The target is an HdeA/HdeB family protein from Aliiroseovarius. Its binding site is a mostly helical surface, where aromatic and aliphatic side chains form a patch bordered by charged residues.

Target sequence: MRLSTILIAILTATVGRADMIDLDDPAAFCTQMAQAYDWSDNSDAVANCPCSFAGLKDQMTPGMFGITLNWQLDPATLRTNLPEDMTIANFYDTVAPVFGSVEQACGPMR

The starting design is a 91-residue minibinder: MKKKKFIEKVVKVFKEVAKKFSIDEKYFEEFFDLFEEELEEEEVDDKEERKKLVKRLIKHFLFYIFIIAGFEDLDELEEELEKELDEVLNQ

Modelled complex:
């Protein structure tokens, strides 16, 4: 097995796996969000993120919670993470009320 | 108006309105890239089906840019989208 082939396989495997997000660690998720979106000048997003994480977790099944966290980190992953029988439109209709409830309770998620 | 031309006009309106509101073009492109396959399979042969699609797209776009882009002037954006897309629906 060539070394370059192993490195490529490891990188592709780690990018596509939902288990890279710890569903019990809001600080880790919020750090990833702050890095992905450069929240260095967005104190509201930083402050409200743990509250939002907890609210989403409380109102979703673990499967939908994981898909939703991955969507927030990288929207392009949504199509590959959804069950085959769920459309993008159905996902938005399902999660939008939950985000509305969380934003009301925790403040802006910007 | 043929289905393809209708869809093209709808997407163009979203792009032009997003530009008016200074929404970064990358968010517009991400939103419609996610919907591309679903839009191609839509049943939008009559005006009532087209109205339903437009309402759904506005709702989903507002949700997307609120959550992903952090855009908060949703009432003004919704009003402008409704106005411009109503003109497309009546062509």
């Amino acid at each position: 097995m060539r070394l370059s082939t192993i490195l490529i396989a490891i990188l592709t495997a780690t990018v596509g796996r939902a288990d890279m997000i710890d569903l019990d660690d809001p600080a880790a998720f919020c750090t990833q969000m702050a890095q992905a979106y450069d929240w260095s000048d967005n104190s509201d997003a930083v402050a409200n993120c743990p509250c939002s994480f907890a609210g989403l977790k409380d109102q979703m099944t673990p499967g939908m919670f994981g898909i939703t966290l991955n969507w927030q980190l990288d929207p392009a992953t949504l199509r590959t993470n959804l069950p085959e029988d769920m459309t993008i439109a159905n996902f938005y209709d399902t999660v939008a009320p939950v985000f509305g409830s969380v934003e009301q309770a925790c403040g802006p998620m910007r | 108006m043929k289905k393809k031309k209708f869809i093209e006009k709808v997407v163009k309106v979203f792009k032009e309105v997003a530009k008016k509101f200074s929404i970064d073009e990358k968010y517009f492109e991400e939103f419609f890239d996610l919907f591309e396959e679903e839009l191609e399979e839509e049943e939008v042969d009559d005006k009532e089906e087209r109205k339903k699609l437009v309402k759904r797209l506005i709702k989903h776009f507002l949700f997307y840019i609120f959550i992903i882009a952090g855009f908060e002037d949703l009432d003004e954006l919704e009003e402008e989208l409704e106005k411009e897309l109503d003109e497309v629906l009546n062509q």

From the binder's second helix, F31, F35 and E38 meet the target stretch from T87 to Y92. From its third helix, F63, I67 and I68 gather around target W71, while K59 and H60 engage target D93.

Every structure and outcome here is computed, with nothing measured in a lab. Each variant mutates the baseline, meaning the best binder so far, and its mutations carry forward only if it improves on that baseline.

## I68→F

How does I68→F alter the way the binder recognises the target?

Result: Predicted recognition worsens. On the third helix, isoleucine rests against target W71 and P75. Phenylalanine keeps both and also reaches target Y37 and Q72, so touching more of the target doesn't guarantee a better design. The contacts leave the loss unexplained.

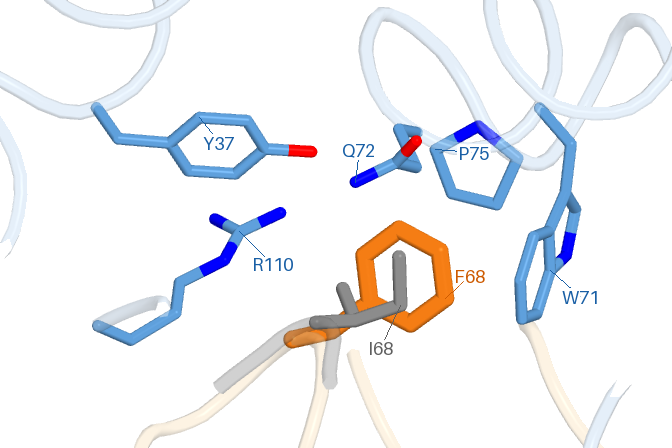
I68→F beside target Y37, W71, Q72 and P75, with the old side chain gray, the new one orange and target residues blue. Only one of the repeated predictions is pictured each time, with dashes for its possible hydrogen bonds; some don't hold up in repeat predictions, and the text doesn't count them.

## D33→P/E38→N/E72→D

Quick sanity check on D33→P/E38→N/E72→D: gain, loss, or wash?

Result: A predicted wash. Position 33 has little contact to lose. N38 keeps target T87 but drops the hydrogen bonds to the I88 and A89 backbone, and the shorter loop residue D72 loses target R110. Meanwhile, binder R56 replaces K59 in pairing with target D93, which may cushion the change.

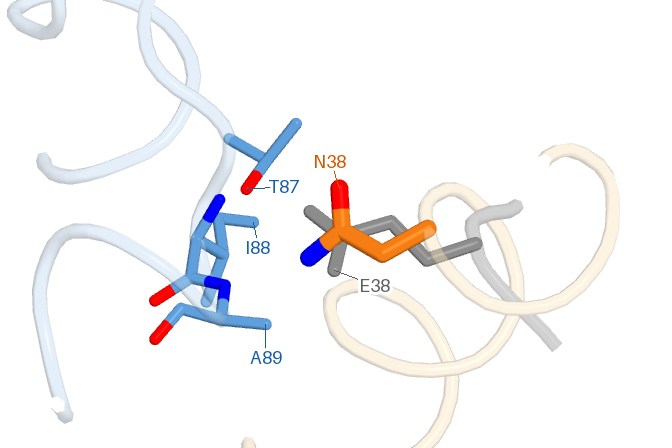
E38→N beside target T87, I88 and A89.

## E38→D

Does E38→D raise, lower, or preserve binding?

Result: It preserves predicted binding. The shorter acid gives up the hydrogen bond to target A89, keeps the one to I88, and forms a salt bridge with R79. It looks like an even trade.

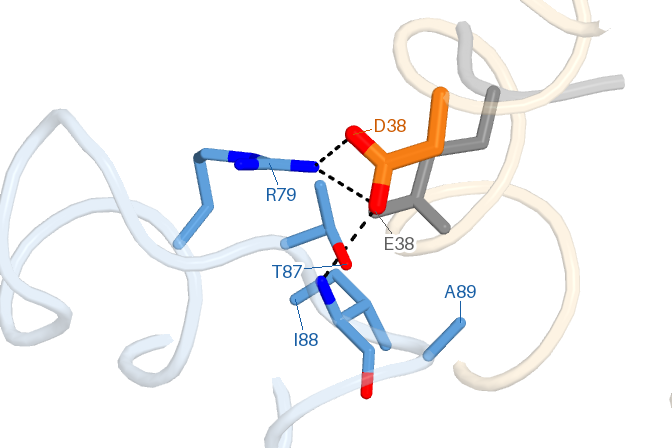
E38→D among target R79, T87, I88 and A89.

## L34→W/E36→L/Y64→M

What's the verdict on L34→W/E36→L/Y64→M: a help, a hindrance, or neither?

Result: A predicted hindrance. W34 trades a backbone hydrogen bond with target R79 for packing against I88 and Y92. M64 also meets target Y92, and position 36 stays off the interface. Binder F35 and E38 lose their packing against target I88, so tryptophan may be crowding its neighbours, though it isn't tested alone.

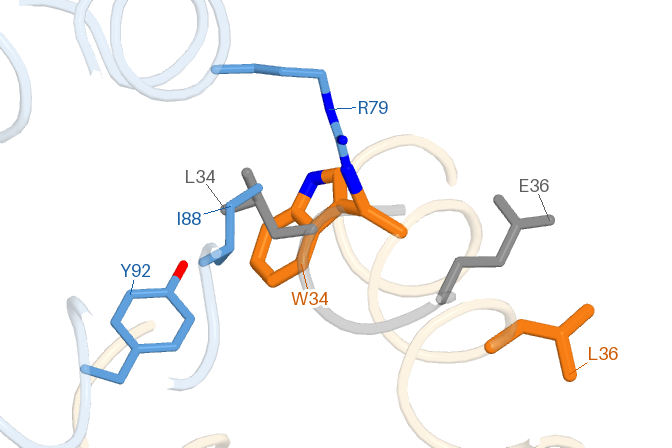
L34→W/E36→L near target R79, I88 and Y92, with the old binder overlaid on the new pose.

## F35→I

Does the F35→I variant gain or lose affinity compared with the baseline?

Result: It gains a great deal of predicted affinity. Phenylalanine spans target I88, A89 and Y92, whereas isoleucine touches only I88. Over on the third helix, binder Y64 now settles against target W71 and Y92. The smaller side chain plausibly lets both helices seat better. This variant becomes the baseline.

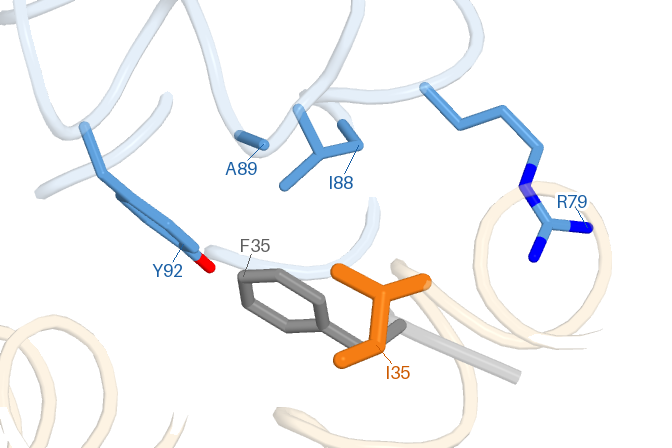
F35→I with target R79, I88, A89 and Y92.

## I68→E

What does I68→E do to recognition of the target?

Result: Predicted recognition worsens sharply. Glutamate makes a salt bridge with target R110 but abandons W71 and P75, and binder Y64 also slips off target P75. The charge pair seems a poor replacement for nonpolar packing.

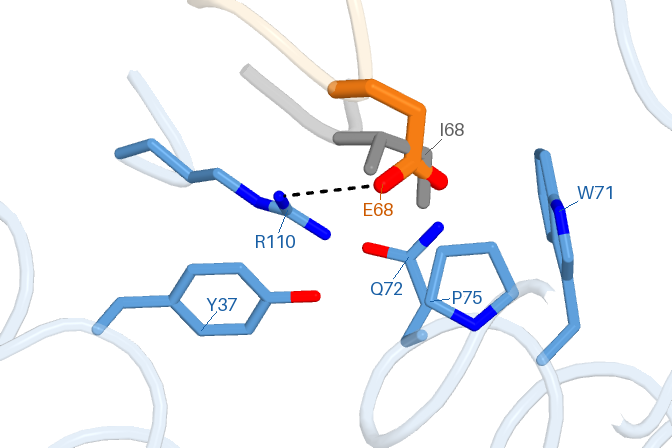
I68→E near target W71, P75 and R110.

## K59→M/A69→L

Is K59→M/A69→L a gain, a loss, or a wash?

Result: A large predicted loss. Methionine cannot keep lysine's salt bridge to target D93, and leucine adds bulk where alanine grazes target R110. Either third-helix change could matter, but the binder can't be placed reliably enough to tell.

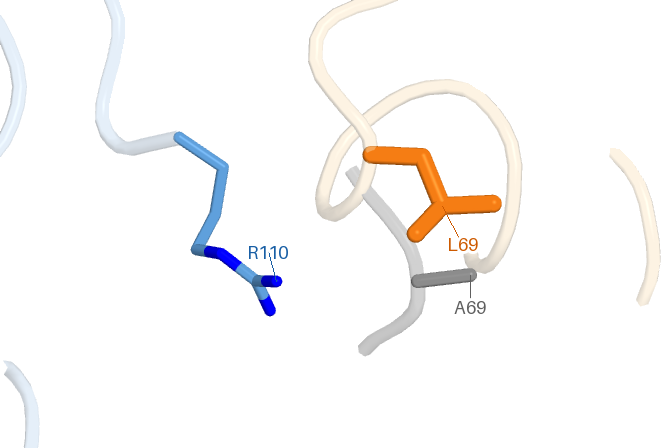
A69→L near target R110, overlaid on the baseline pose.

## E38→D/I68→K

Is binding raised, lowered, or preserved by E38→D/I68→K?

Result: Predicted binding is lowered. D38 swaps its hold on target T87, I88 and A89 for a salt bridge with R79. K68 still lies against target W71 and P75, and hydrogen bonds to the W71 and Q72 backbone, but binder Y64 loses target P75. Since E38→D alone is neutral in the starting design, a charge at 68 is the likelier cause.

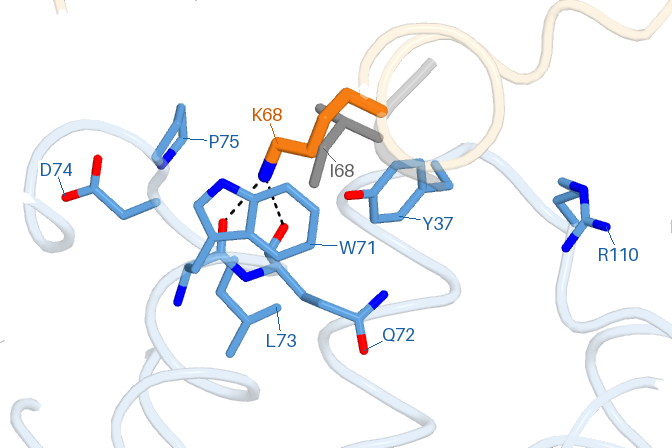
I68→K beside target W71, Q72, P75 and R110.

## L34→I/E38→M

Does L34→I/E38→M help, hinder, or do neither?

Result: A major hindrance to modelled binding. In the baseline, L34's backbone bonds to target R79 and E38 bonds to the target backbone at I88 and A89. Methionine lacks the oxygens for glutamate's job, a possible cause, although the variant's pose is too uncertain to read.

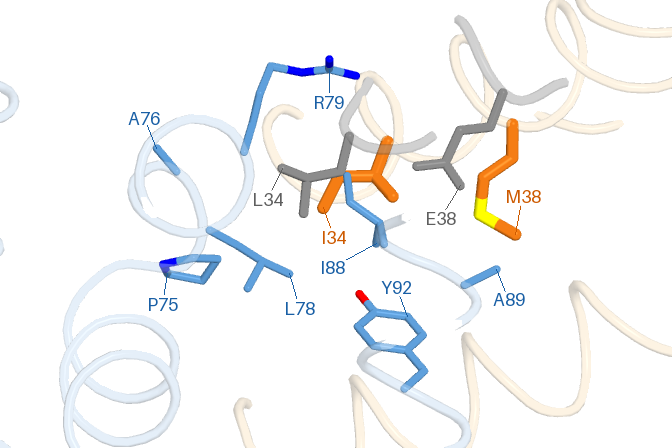
L34→I/E38→M among target R79, I88, A89 and Y92.

## I35→V/E38→A

Does I35→V/E38→A gain or lose affinity?

Result: It loses heavily in predicted affinity. Both mutations trim side chains that touch target I88, and alanine also removes glutamate's hydrogen-bonding group. The second helix may lose its footing, but there is no dependable pose to confirm that.

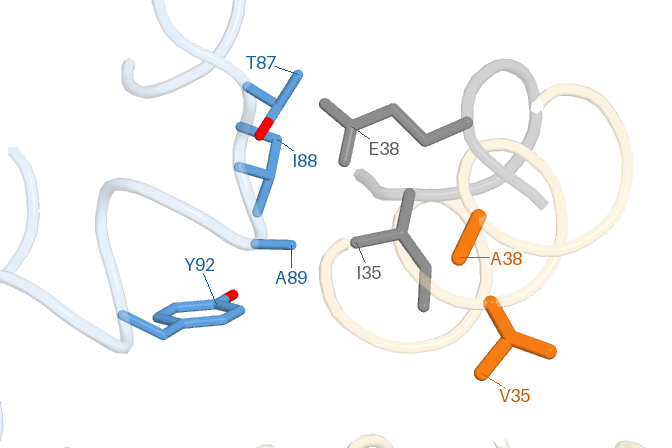
I35→V/E38→A near target T87, I88 and A89, overlaid on the baseline pose.

## F63→T/Y64→V

How does F63→T/Y64→V change recognition?

Result: Predicted recognition gets much worse. F63 nestles among target W71, Y92, V95, A96 and F99, of which threonine reaches only A96. V64 keeps target Y92 but loses W71 and P75. These small side chains apparently leave the aromatic centre of the site unfilled.

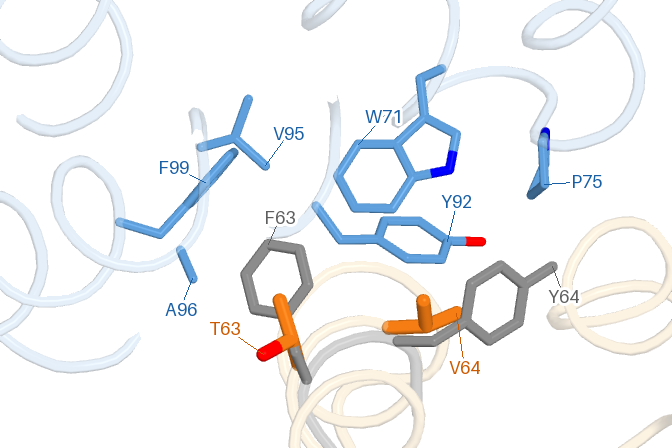
F63→T/Y64→V against target W71, P75, Y92, A96 and F99.

## E30→L/E38→K

Gain, loss, or wash for E30→L/E38→K?

Result: A steep predicted loss. E30 only brushes target P75, whereas E38 accepts hydrogen bonds from the target backbone, which lysine's charged tip cannot do. That makes the charge reversal suspect, though the binder's placement is too doubtful to show new contacts.

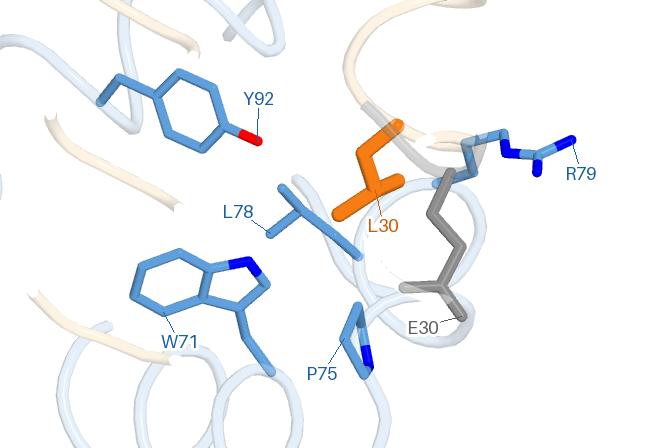
E30→L near target W71, P75, L78 and R79.

## E38→Q

Does E38→Q raise binding, lower it, or preserve it?

Result: It greatly lowers predicted binding. Glutamine keeps the hydrogen bonds to the target backbone at I88 and A89 and loses only packing against I88, which hardly explains the drop. A negative charge may suit the start of this target helix, where backbone NH groups are exposed. Still, neutral N38 is tolerated in an earlier combination, so any preference depends on context.

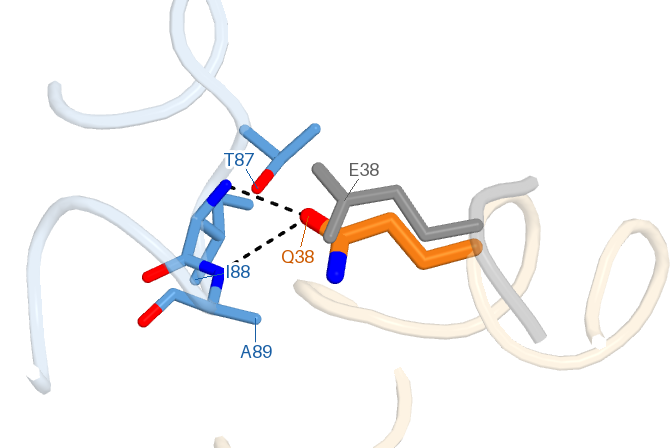
E38→Q beside target T87, I88 and A89.

## R56→Y

Is R56→Y a help, a hindrance, or neither?

Result: A severe predicted hindrance. This third-helix arginine only skims target A89, and the tyrosine variant has no trustworthy pose, so contacts offer little explanation. A flexible positive side chain may suit the area near target D93 better than a rigid ring.

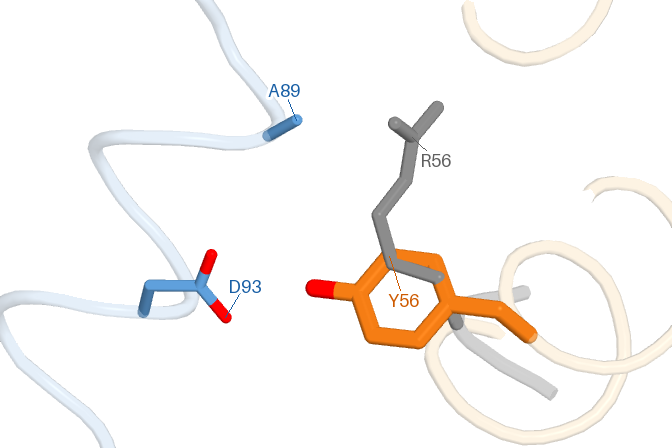
R56→Y near target A89 and D93, overlaid on the baseline pose.

## E30→L/E38→D/Y64→F

Compared with the baseline, does E30→L/E38→D/Y64→F gain or lose affinity?

Result: It gains predicted affinity. L30 lies against target P75 and A76, where glutamate made little contact. D38 leaves the target's I88 region to pair with R79, and F64 keeps tyrosine's contacts with target W71, P75 and Y92. The added nonpolar packing is an appealing explanation, but no mutation is isolated here. All three join the baseline.

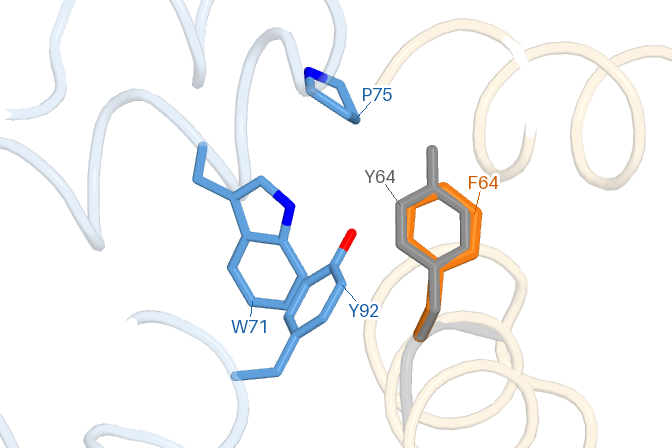
Y64→F against target W71, P75 and Y92.

## Y27→W

How does Y27→W affect recognition?

Result: Predicted recognition is essentially unchanged. The larger ring on the second helix turns a glancing contact with target Y37 into steady packing, with no evident benefit. The baseline keeps Y27.

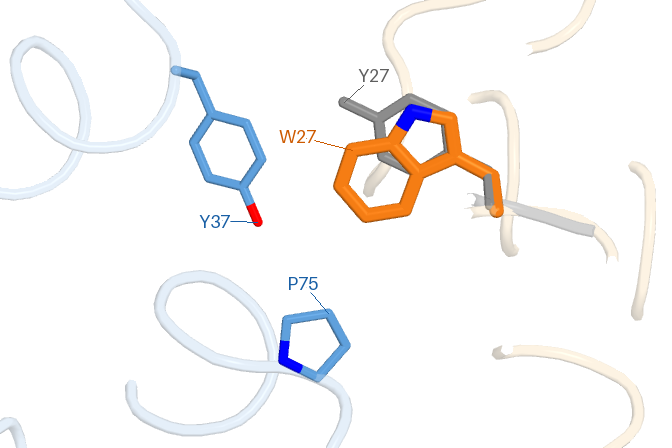
Y27→W near target Y37 and P75.

## F66→K/I67→Y

A quick check on F66→K/I67→Y: gain, loss, or wash?

Result: A predicted gain. K66 forms a salt bridge with target E103, which previously faced a nonpolar ring. Y67 retains isoleucine's contacts with target W71, F99 and R110, reaches M109, and hydrogen bonds to E103. Both mutations seem to suit this acidic edge, even as binder L34 loses its bond to target R79. They enter the baseline together.

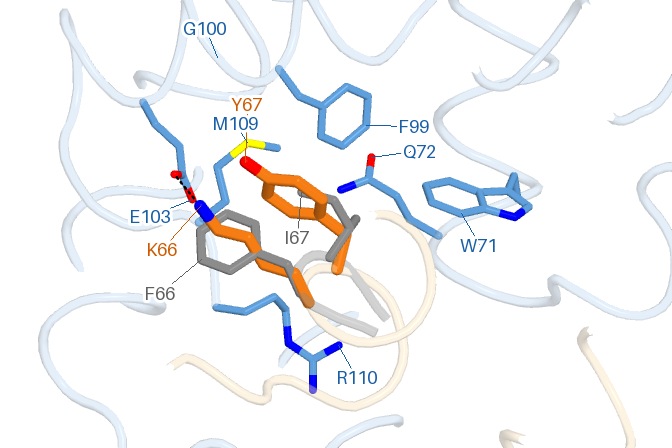
F66→K/I67→Y among target W71, F99, E103, M109 and R110.

## L34→A/F63→Y

Does L34→A/F63→Y raise, lower, or preserve binding?

Result: It lowers predicted binding by a wide margin. A34 exchanges leucine's light contacts for a backbone hydrogen bond to target R79. Y63 keeps only target A96, losing W71, Y92, V95 and F99, and binder Y67 stops packing against target W71 and E103. The hydrophobic pocket may reject the added hydroxyl, though L34→A could contribute too.

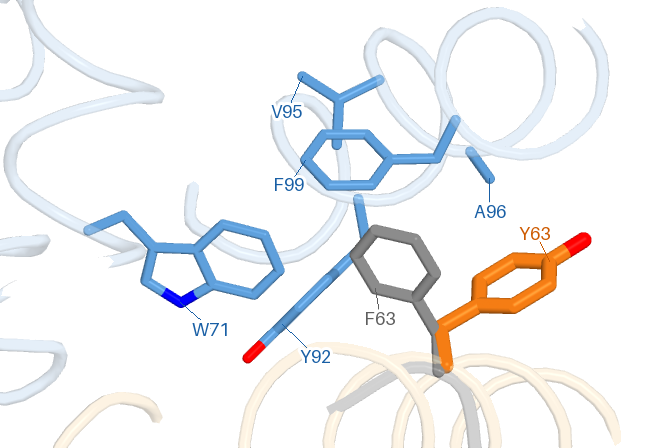
F63→Y with target W71, Y92, V95, A96 and F99.

## What this target wants

The best design carries E30→L/F35→I/E38→D/Y64→F/F66→K/I67→Y. Its interface is confidently modelled, and it is predicted to bind far better than the starting design.

Final sequence: MKKKKFIEKVVKVFKEVAKKFSIDEKYFELFFDLIEEDLEEEEVDDKEERKKLVKRLIKHFLFFIKYIAGFEDLDELEEELEKELDEVLNQ

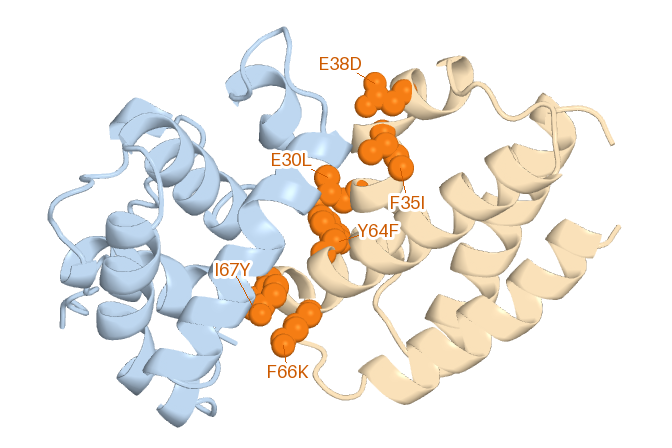
The whole final complex, with the target pale blue, the binder pale orange and side chains that differ from the start as orange spheres.

The predictions favor a hydrophobic centre on the binder's third helix. F63 fills the pocket lined by target W71, Y92, V95, A96 and F99, supported by an aromatic ring at binder position 64 and isoleucine at 68. On the second helix, binder F31 meets target Y92 and binder L30 covers target P75 and A76. Fit appears to count for more than size, since isoleucine at 35 does far better than phenylalanine against target I88.

Around that centre, the favored designs match the target's acids: binder K59 and H60 engage target D93 with R56 nearby, and binder K66 and Y67 engage target E103. An acid is the safest choice at binder position 38, even though D38 has no steady contact in the final model.

The predictions argue against charge or a bulky ring at binder position 68, glutamine at 38 and tyrosine at 56. On the less direct evidence of combined mutations, they also favor keeping L34 and K59, and avoiding small residues at 63 and 64 or a hydroxyl at 63.